Biochemist: What surface does the binder cover on our target, the UPF0102 protein HOP33_09425 from Verrucomicrobiota?

The target sequence is MNPLRKVLALFARKPKPEHLRRGELGERAAEKRLRKLGMKFLVRNFRSARGEVDLIFRDEDCLVFVEVKTRSSEEWTRPAAAVDARKKRLLSQTALDYLRLLKNPEVKIRFDIVEVLLKDGEVREVRHLPNTFPMSKGYRYG

The starting design, a 67-residue minibinder, is MTERTREIRKDNLRKFAIVARQNPGYFGLSRAQLRRIQSLVQRIVDARTNRQFEARLNALKRYVDSL

The predicted pose of the binder on its target:
Amino acid sequence: MNPLRKVLALFARKPKPEHLRRGELGERAAEKRLRKLGMKFLVRNFRSARGEVDLIFRDEDCLVFVEVKTRSSEEWTRPAAAVDARKKRLLSQTALDYLRLLKNPEVKIRFDIVEVLLKDGEVREVRHLPNTFPMSKGYRYG
Amino acid sequence: MTERTREIRKDNLRKFAIVARQNPGYFGLSRAQLRRIQSLVQRIVDARTNRQFEARLNALKRYVDSL
Repeated sequence: MNPLRKVLALFARKPKPEHLRRGELGERAAEKRLRKLGMKFLVRNFRSARGEVDLIFRDEDCLVFVEVKTRSSEEWTRPAAAVDARKKRLLSQTALDYLRLLKNPEVKIRFDIVEVLLKDGEVREVRHLPNTFPMSKGYRYG
Repeated sequence: MTERTREIRKDNLRKFAIVARQNPGYFGLSRAQLRRIQSLVQRIVDARTNRQFEARLNALKRYVDSL
């Protein structure tokens, strides 16, 4: 399956039932925020055998792999949540899988977190935490 | 499939067209191929029934598979 077909399959997936779309609201808010920063949207919910990435963007010569965290009011007052080592490893593996779909282009990569405050079904605030962690040890690109 | 679900799916396919248009080098797409993808997505967006939607989505899938 060519790379464009794989991307089309992601966008053509049937949406989740309405009561499970709370995470999608967070992801759409994050997507809107990053586009307003001038970043170019590439993929939502990229999945490989090794993991899943919520959003992928391009920022000039850099591919940006984004984890979206939907937070409550109580969680919002705490410092920005860390991504644990297992999740960092899964994100790194998935990023490499995406790069292979594109035939390993010569680009920089980085990992960002976007936190979204969701209260009463509404997006109340979005925080963008760029370049939050490096590619996990043992994985190299570019 | 509900009308709301169809509109959500249309919106996602609009985003697919944007990704293709913004990244032609990564996908090896000519301007003519991009125009065809944009046209096929617009036909999906204009679908008024679930049957039209699915048929037009299949047409887009077939075109992309041929690339």

Structural biologist: Mainly the hydrophobic face of the target's first helix, formed by L4, V7, L8, F11 and A12. The binder also reaches P15 in the following loop, the strand residues F41 and L42, and L102 nearby. Arginines such as R5, R35 and R44 border this patch. Both the complexes and the binding outcomes are computed, not measured.

Biochemist: The first trial makes N12->V/F16->I in the binder's first helix. What happens?

Structural biologist: The modelled interface deteriorates relative to the start. Binder N12 originally rests on target F11 and hydrogen-bonds to R44, while binder F16 spans target L4, V7, L8 and F11. Valine cannot make that hydrogen bond, and isoleucine is smaller than the ring it replaces. Either could matter, but the variant has no reliable placement to inspect.

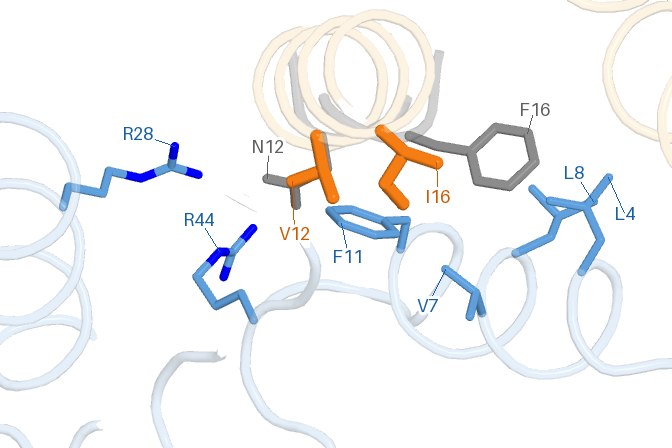
F16->I/N12->V overlaid on the earlier pose near target L4, V7, L8, F11 and R44, with old side chains gray, new ones orange and target residues blue. Each close-up shows one of several predicted models, with close polar atoms joined by dashes; the text goes by what most predictions agree on, which may be fewer bonds.

Biochemist: What about F27->N/V64->I?

Structural biologist: Predicted binding is weaker, and the pose becomes uncertain. Binder F27, in a loop, covers target P3, L4 and V7, a greasy spot ill suited to asparagine. Binder V64, in the third helix, sits against target L4, R5 and L8 and makes a backbone hydrogen bond to N2, so a larger side chain might crowd it.

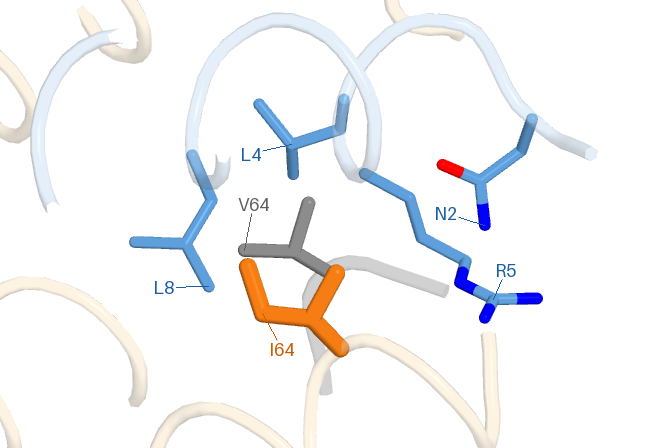
V64->I beside target N2, L4, R5 and L8.

Biochemist: And F16->K/L60->M?

Structural biologist: A predicted loss, with no dependable pose. Lysine puts a charge where binder F16 meets the target's hydrophobic helix face, which is probably costly. Methionine also replaces the binder leucine that touches target L8, so the blame may be shared.

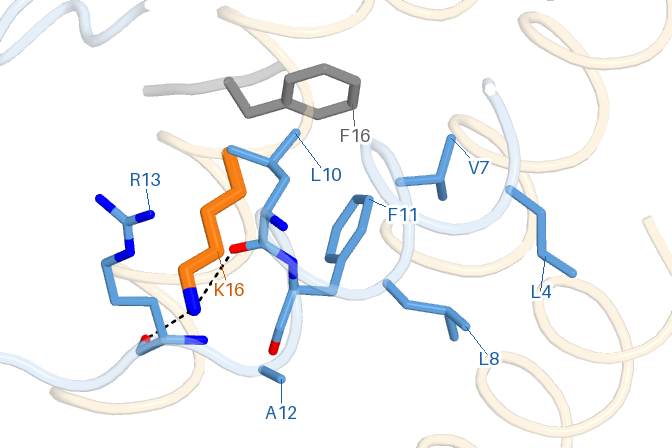
F16->K with target L4, V7, L8 and F11.

Biochemist: How does L13->M/K61->Y fare?

Structural biologist: The modelled interface improves, making this the best design so far. Binder M13 keeps the leucine's contact with target A12. In the third helix, binder K61 lies close to the like-charged target R5; tyrosine removes that repulsion, retains contact with R5 and L8, and reaches A12. That plausibly outweighs binder D65 no longer packing against target R5, though methionine may contribute too.

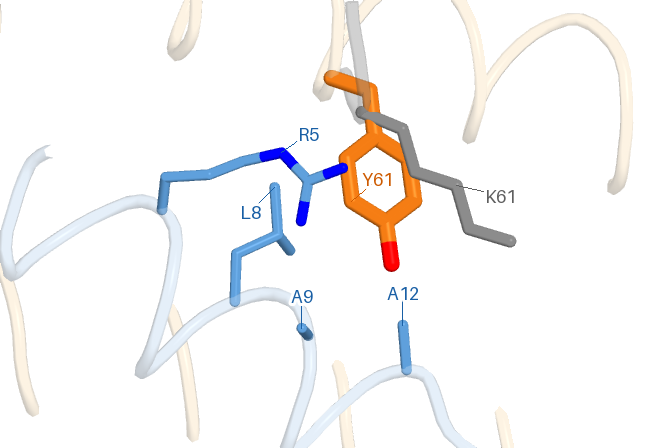
K61->Y alongside target R5, L8, A9 and A12.

Biochemist: Building on that, what does K15->E/V19->H/F27->L do?

Structural biologist: It is inferior by the score, and the binder cannot be placed with confidence. Binder K15 and V19 both lean on target F11, and binder F27 on P3, L4 and V7. A polar histidine may fit poorly in the valine's place, but the simultaneous charge reversal and loss of a ring obscure the cause.

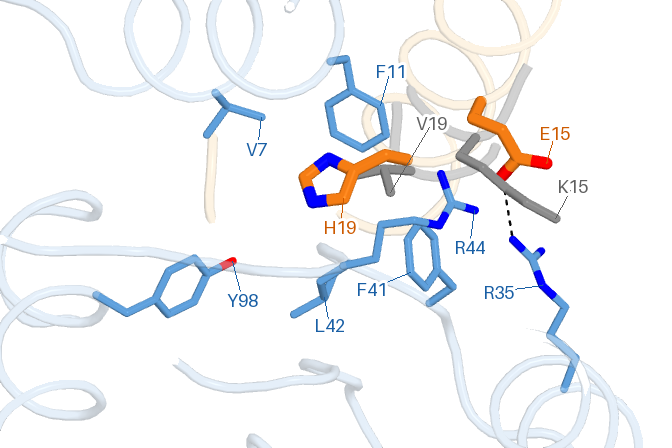
V19->H/K15->E near target F11, R35, F41, L42 and R44.

Biochemist: What comes of R9->M/V19->I/N23->D?

Structural biologist: A large predicted loss. Beforehand, binder R9 lies against target P15, binder V19 touches F11, and binder N23 has no consistent partner. Isoleucine adds bulk at the interface and the other two substitutions make the binder more negative, but without a trustworthy pose the contacts don't explain the drop.

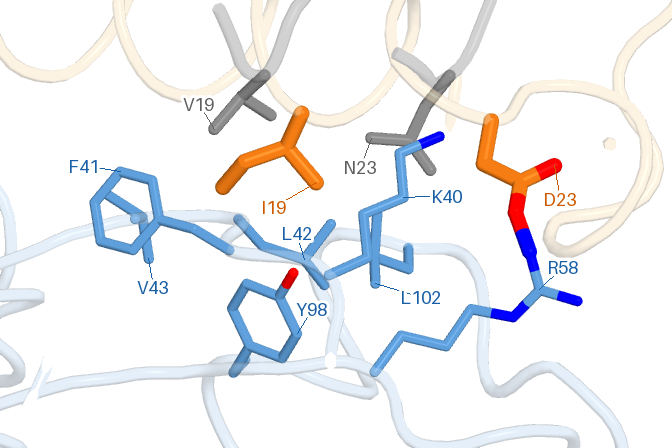
V19->I/N23->D near target K40, F41, L42 and R58.

Biochemist: And K15->E/L29->V?

Structural biologist: Predicted binding is stronger, and both substitutions carry forward. Binder E15 still touches target F11 and now forms salt bridges with R35 and R44, which likely compensate for having target E31 nearby. Binder V29 only grazes target L4, where leucine made fuller contact. Elsewhere, binder N23 gains a hydrogen bond to the backbone of target F41, and binder Y26 settles against L42 and R58. Since K15->E also appears in a losing trial, its companions evidently matter.

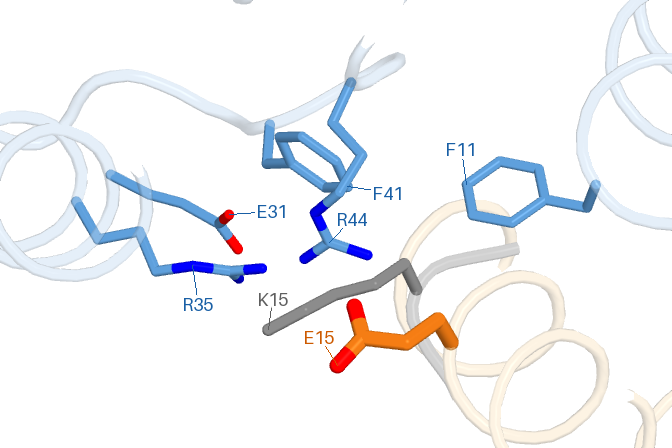
K15->E among target F11, E31, R35, F41 and R44.

Biochemist: What is the result of F16->L/L67->Y?

Structural biologist: The modelled interface deteriorates. Binder L16 holds only target F11, giving up L4, V7 and L8, which suggests leucine cannot span that face. At the binder's tail, tyrosine merely brushes target N2, where leucine brushed N2 and L4. Some contacts appear, including binder Y26 with target V107, but binder V19 leaves F11 and binder N23 loses its hydrogen bond to F41.

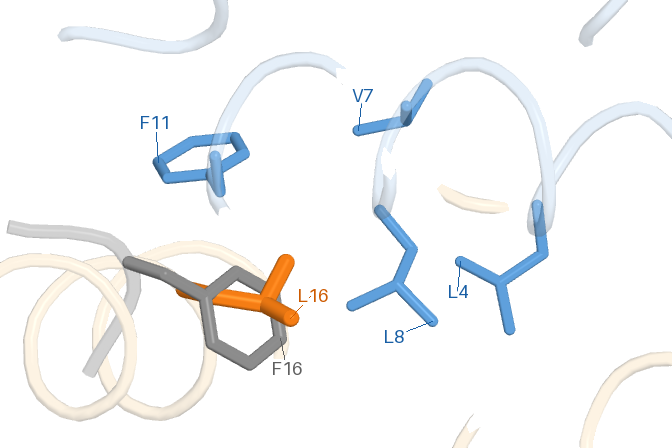
F16->L facing target L4, V7, L8 and F11.

Biochemist: How about Y61->Q/L67->H?

Structural biologist: It is far inferior by the score, with no convincing pose. In the best design so far, binder Y61 lies along target R5, L8, A9 and A12, and glutamine offers no comparable flat surface. Binder L67 hardly engages the target, so I suspect the lost ring more.

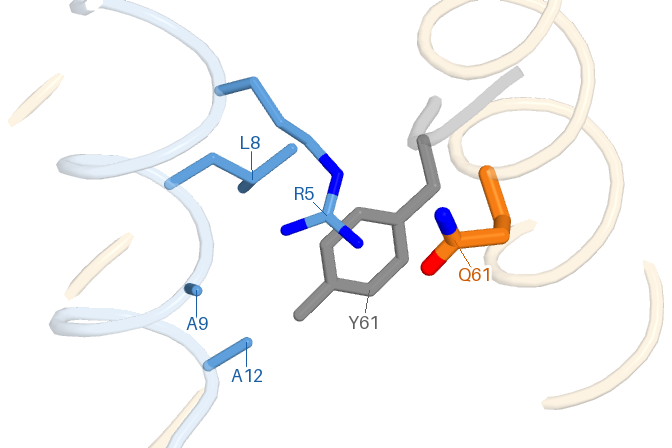
Y61->Q superimposed on the earlier pose, beside target R5, L8, A9 and A12.

Biochemist: What follows from F16->V/Y26->L?

Structural biologist: Predicted binding is much weaker, and the placement is unresolved. Two binder rings go at once: F16 on the target's first helix, and Y26, a loop residue nestled among target L42, R58, L63 and L102. Smaller aliphatic side chains would probably leave both sites underfilled.

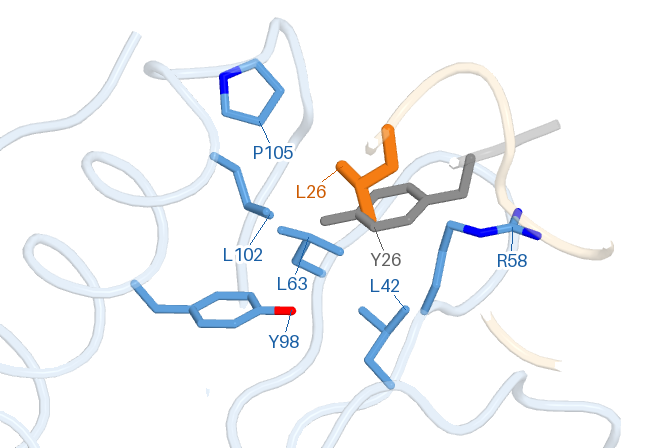
Y26->L near target L42, R58, L63 and L102.

Biochemist: And V19->A/Y61->R?

Structural biologist: The modelled interface deteriorates sharply, leaving no credible pose. Binder V19 by now contacts target F11, F41 and L42, which alanine would struggle to reach. Arginine at binder position 61 both removes the ring and returns a positive charge to the vicinity of target R5.

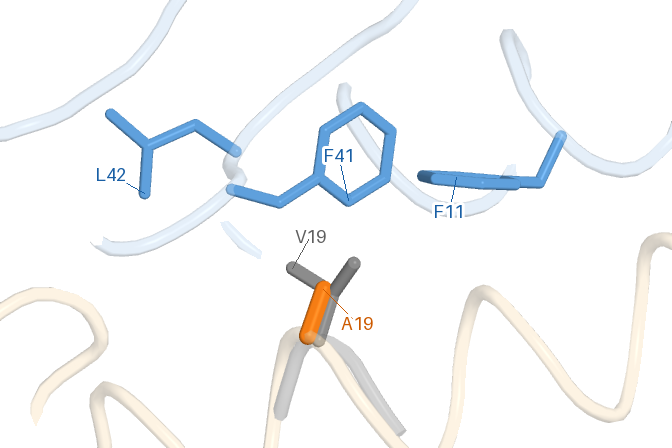
V19->A opposite target F11, F41 and L42.

Biochemist: What does M13->Y/E15->Q/F16->R give?

Structural biologist: A large predicted loss, with the binder's position in doubt. All three binder residues surround target F11. Tyrosine may crowd the space where methionine meets target L8, F11 and A12; glutamine cannot form the salt bridges to target R35 and R44; and arginine brings charge onto the hydrophobic helix face. Their effects cannot be separated.

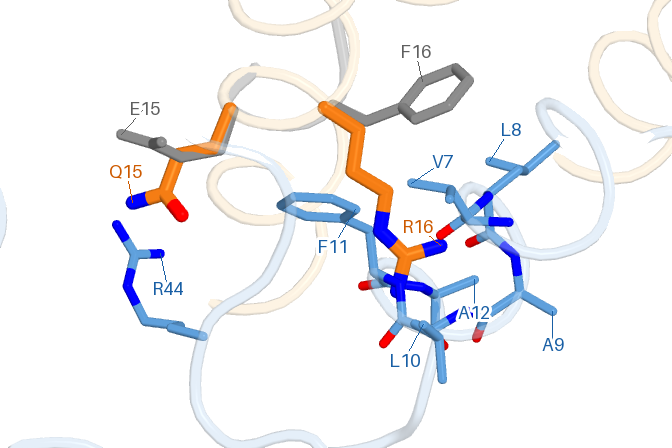
F16->R/E15->Q laid onto the earlier pose, with target V7, L8, F11 and R44.

Biochemist: How does R9->H/Y26->F compare?

Structural biologist: It is far superior by the score and becomes the best design so far. Binder H9 keeps the contact with target P15 without arginine's repulsion from target K14. Binder F26 touches the same target L42, R58, L63 and L102 as tyrosine, so shedding a hydroxyl may suit this largely nonpolar pocket. Binder D65 aside, the margins shift a little: Q22 gains a backbone hydrogen bond with target R58, while binder L57 and Y61 lose target A12 and A9, respectively. Neither substitution can claim the gain alone.

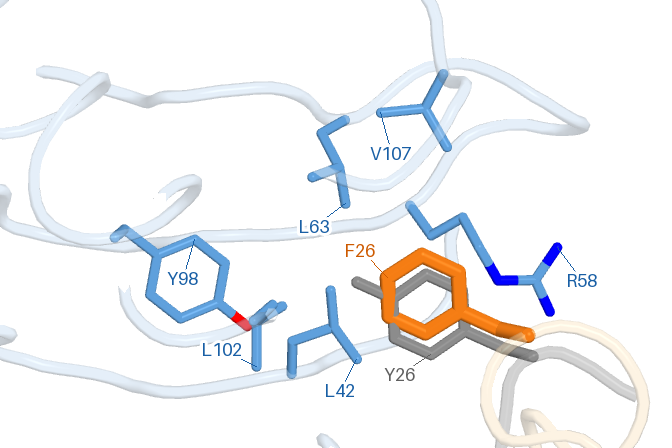
Y26->F among target L42, R58, L63, L102 and V107.

Biochemist: From there, what about Q22->D/F27->L/L67->M?

Structural biologist: A predicted gain, so all three are kept. Binder D22 preserves the backbone hydrogen bond with target R58, and its charge may suit that basic neighbourhood. Binder L27 retains target L4 but gives up P3, V7 and L42. Meanwhile, binder M67 and V29 now sit firmly against target L4, and binder F26 reaches P105. Closer packing around L4 may make up for the smaller residue at 27.

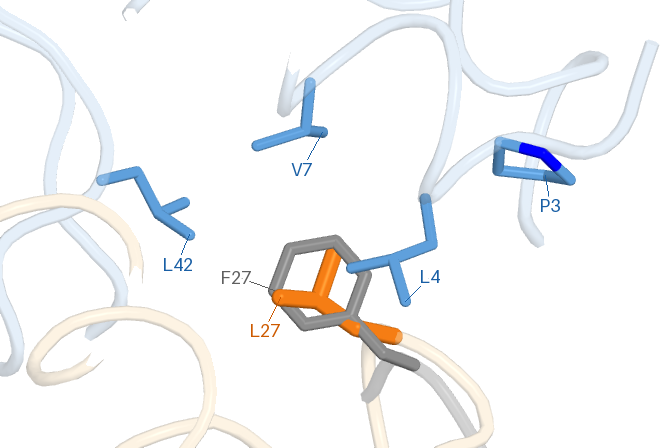
F27->L near target P3, L4, V7 and L42.

Biochemist: And H9->E/E15->M?

Structural biologist: Predicted binding weakens. Binder E9 trades histidine's contacts with target K14 and P15 for one with R13. Binder M15 still touches target F11 and F41 and avoids repulsion from E31, but forfeits the salt bridge to R44. Binder N12 gains packing and a hydrogen bond with target F11, apparently too little to compensate.

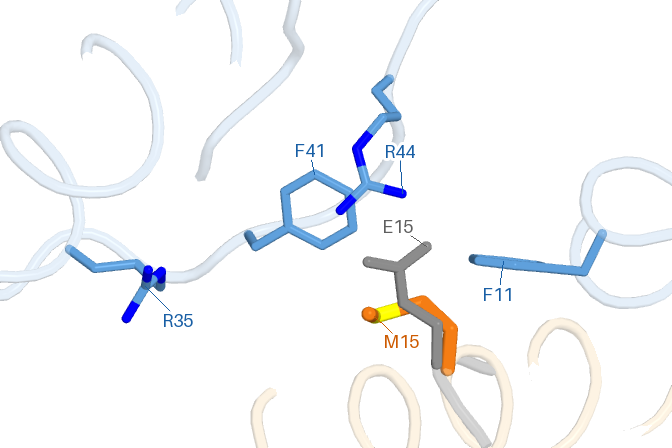
E15->M beside target F11, R35, F41 and R44.

Biochemist: What happens with T5->D/F26->Y/Y61->K?

Structural biologist: The modelled interface deteriorates greatly, and no pose is secure. Binder T5 has no lasting target contact. The other substitutions return a hydroxyl to the pocket around target L42 and L102, and a positive charge beside target R5. Each undoes part of an earlier gain, although the starting design accommodates both residues, so context or the new aspartate may also matter.

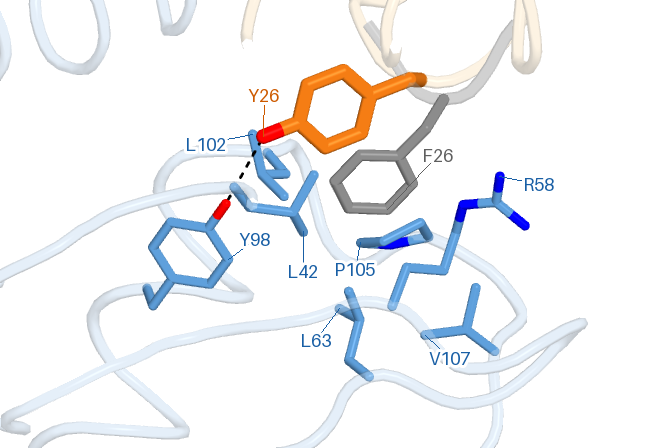
F26->Y with target L42, R58, L63, L102, P105 and V107.

Biochemist: And L60->Y/M67->L?

Structural biologist: Predicted binding is far weaker, with no well-defined complex. Binder L60 rests on target L8, where tyrosine may be too bulky. Binder M67 touches target L4, but earlier best designs tolerate leucine there, making position 60 the likelier cause.

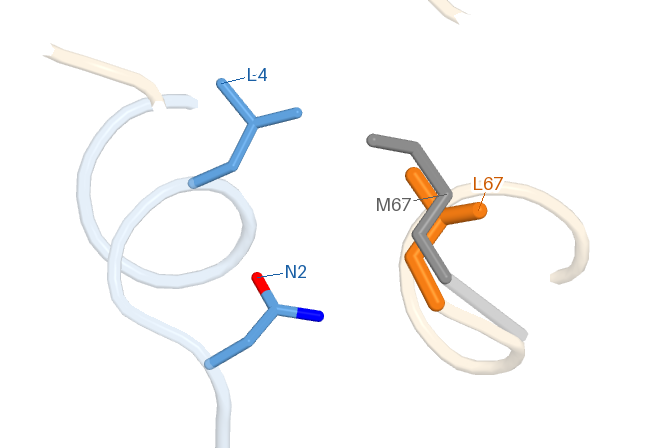
M67->L overlaid on the earlier pose, next to target N2 and L4.

Biochemist: Which design is best overall?

Structural biologist: The one combining R9->H/L13->M/K15->E/Q22->D/Y26->F/F27->L/L29->V/K61->Y/L67->M. It is far superior to the start by the score, and its interface is predicted with confidence.

Its sequence is MTERTREIHKDNMREFAIVARDNPGFLGVSRAQLRRIQSLVQRIVDARTNRQFEARLNALYRYVDSM

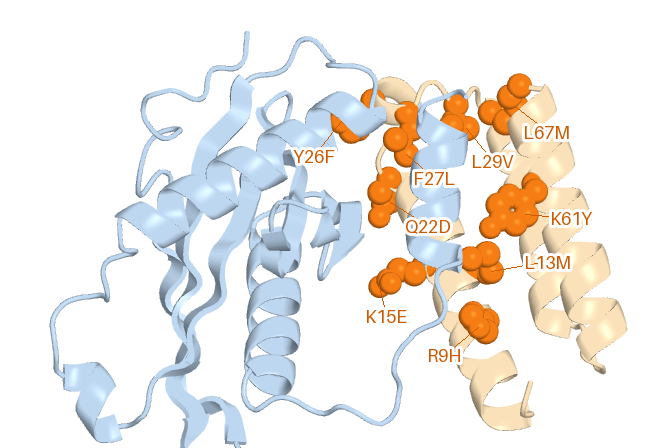
The final complex, with the target pale blue, the binder pale orange and side chains that differ from the start as orange spheres.

Biochemist: So what does this target want from a binder?

Structural biologist: The predictions favor broad hydrophobic coverage of its first helix. Binder F16 spans target L4, V7, L8 and F11, and every trial replacing it loses. Binder M13, L60 and V64 add packing on target L8, while binder L27, V29 and M67 gather around L4. Binder V19 links target F11 to F41 and L42, and binder F26 fills the pocket by L42, L63 and L102.

At the rim, the predictions favor respecting the target's positive charges: binder E15 pairs with target R44 and binder D65 with R5, while binder D22 and N23 hydrogen-bond to R58. Largely neutral rings suit binder positions 9 and 61, histidine by target K14 and tyrosine by R5.

Because the substitutions come in groups, these preferences are inferences. They argue against shrinking or charging binder position 16, resizing 19, putting a bulky ring at 60, or placing positive side chains beside target R5, K14 and R44.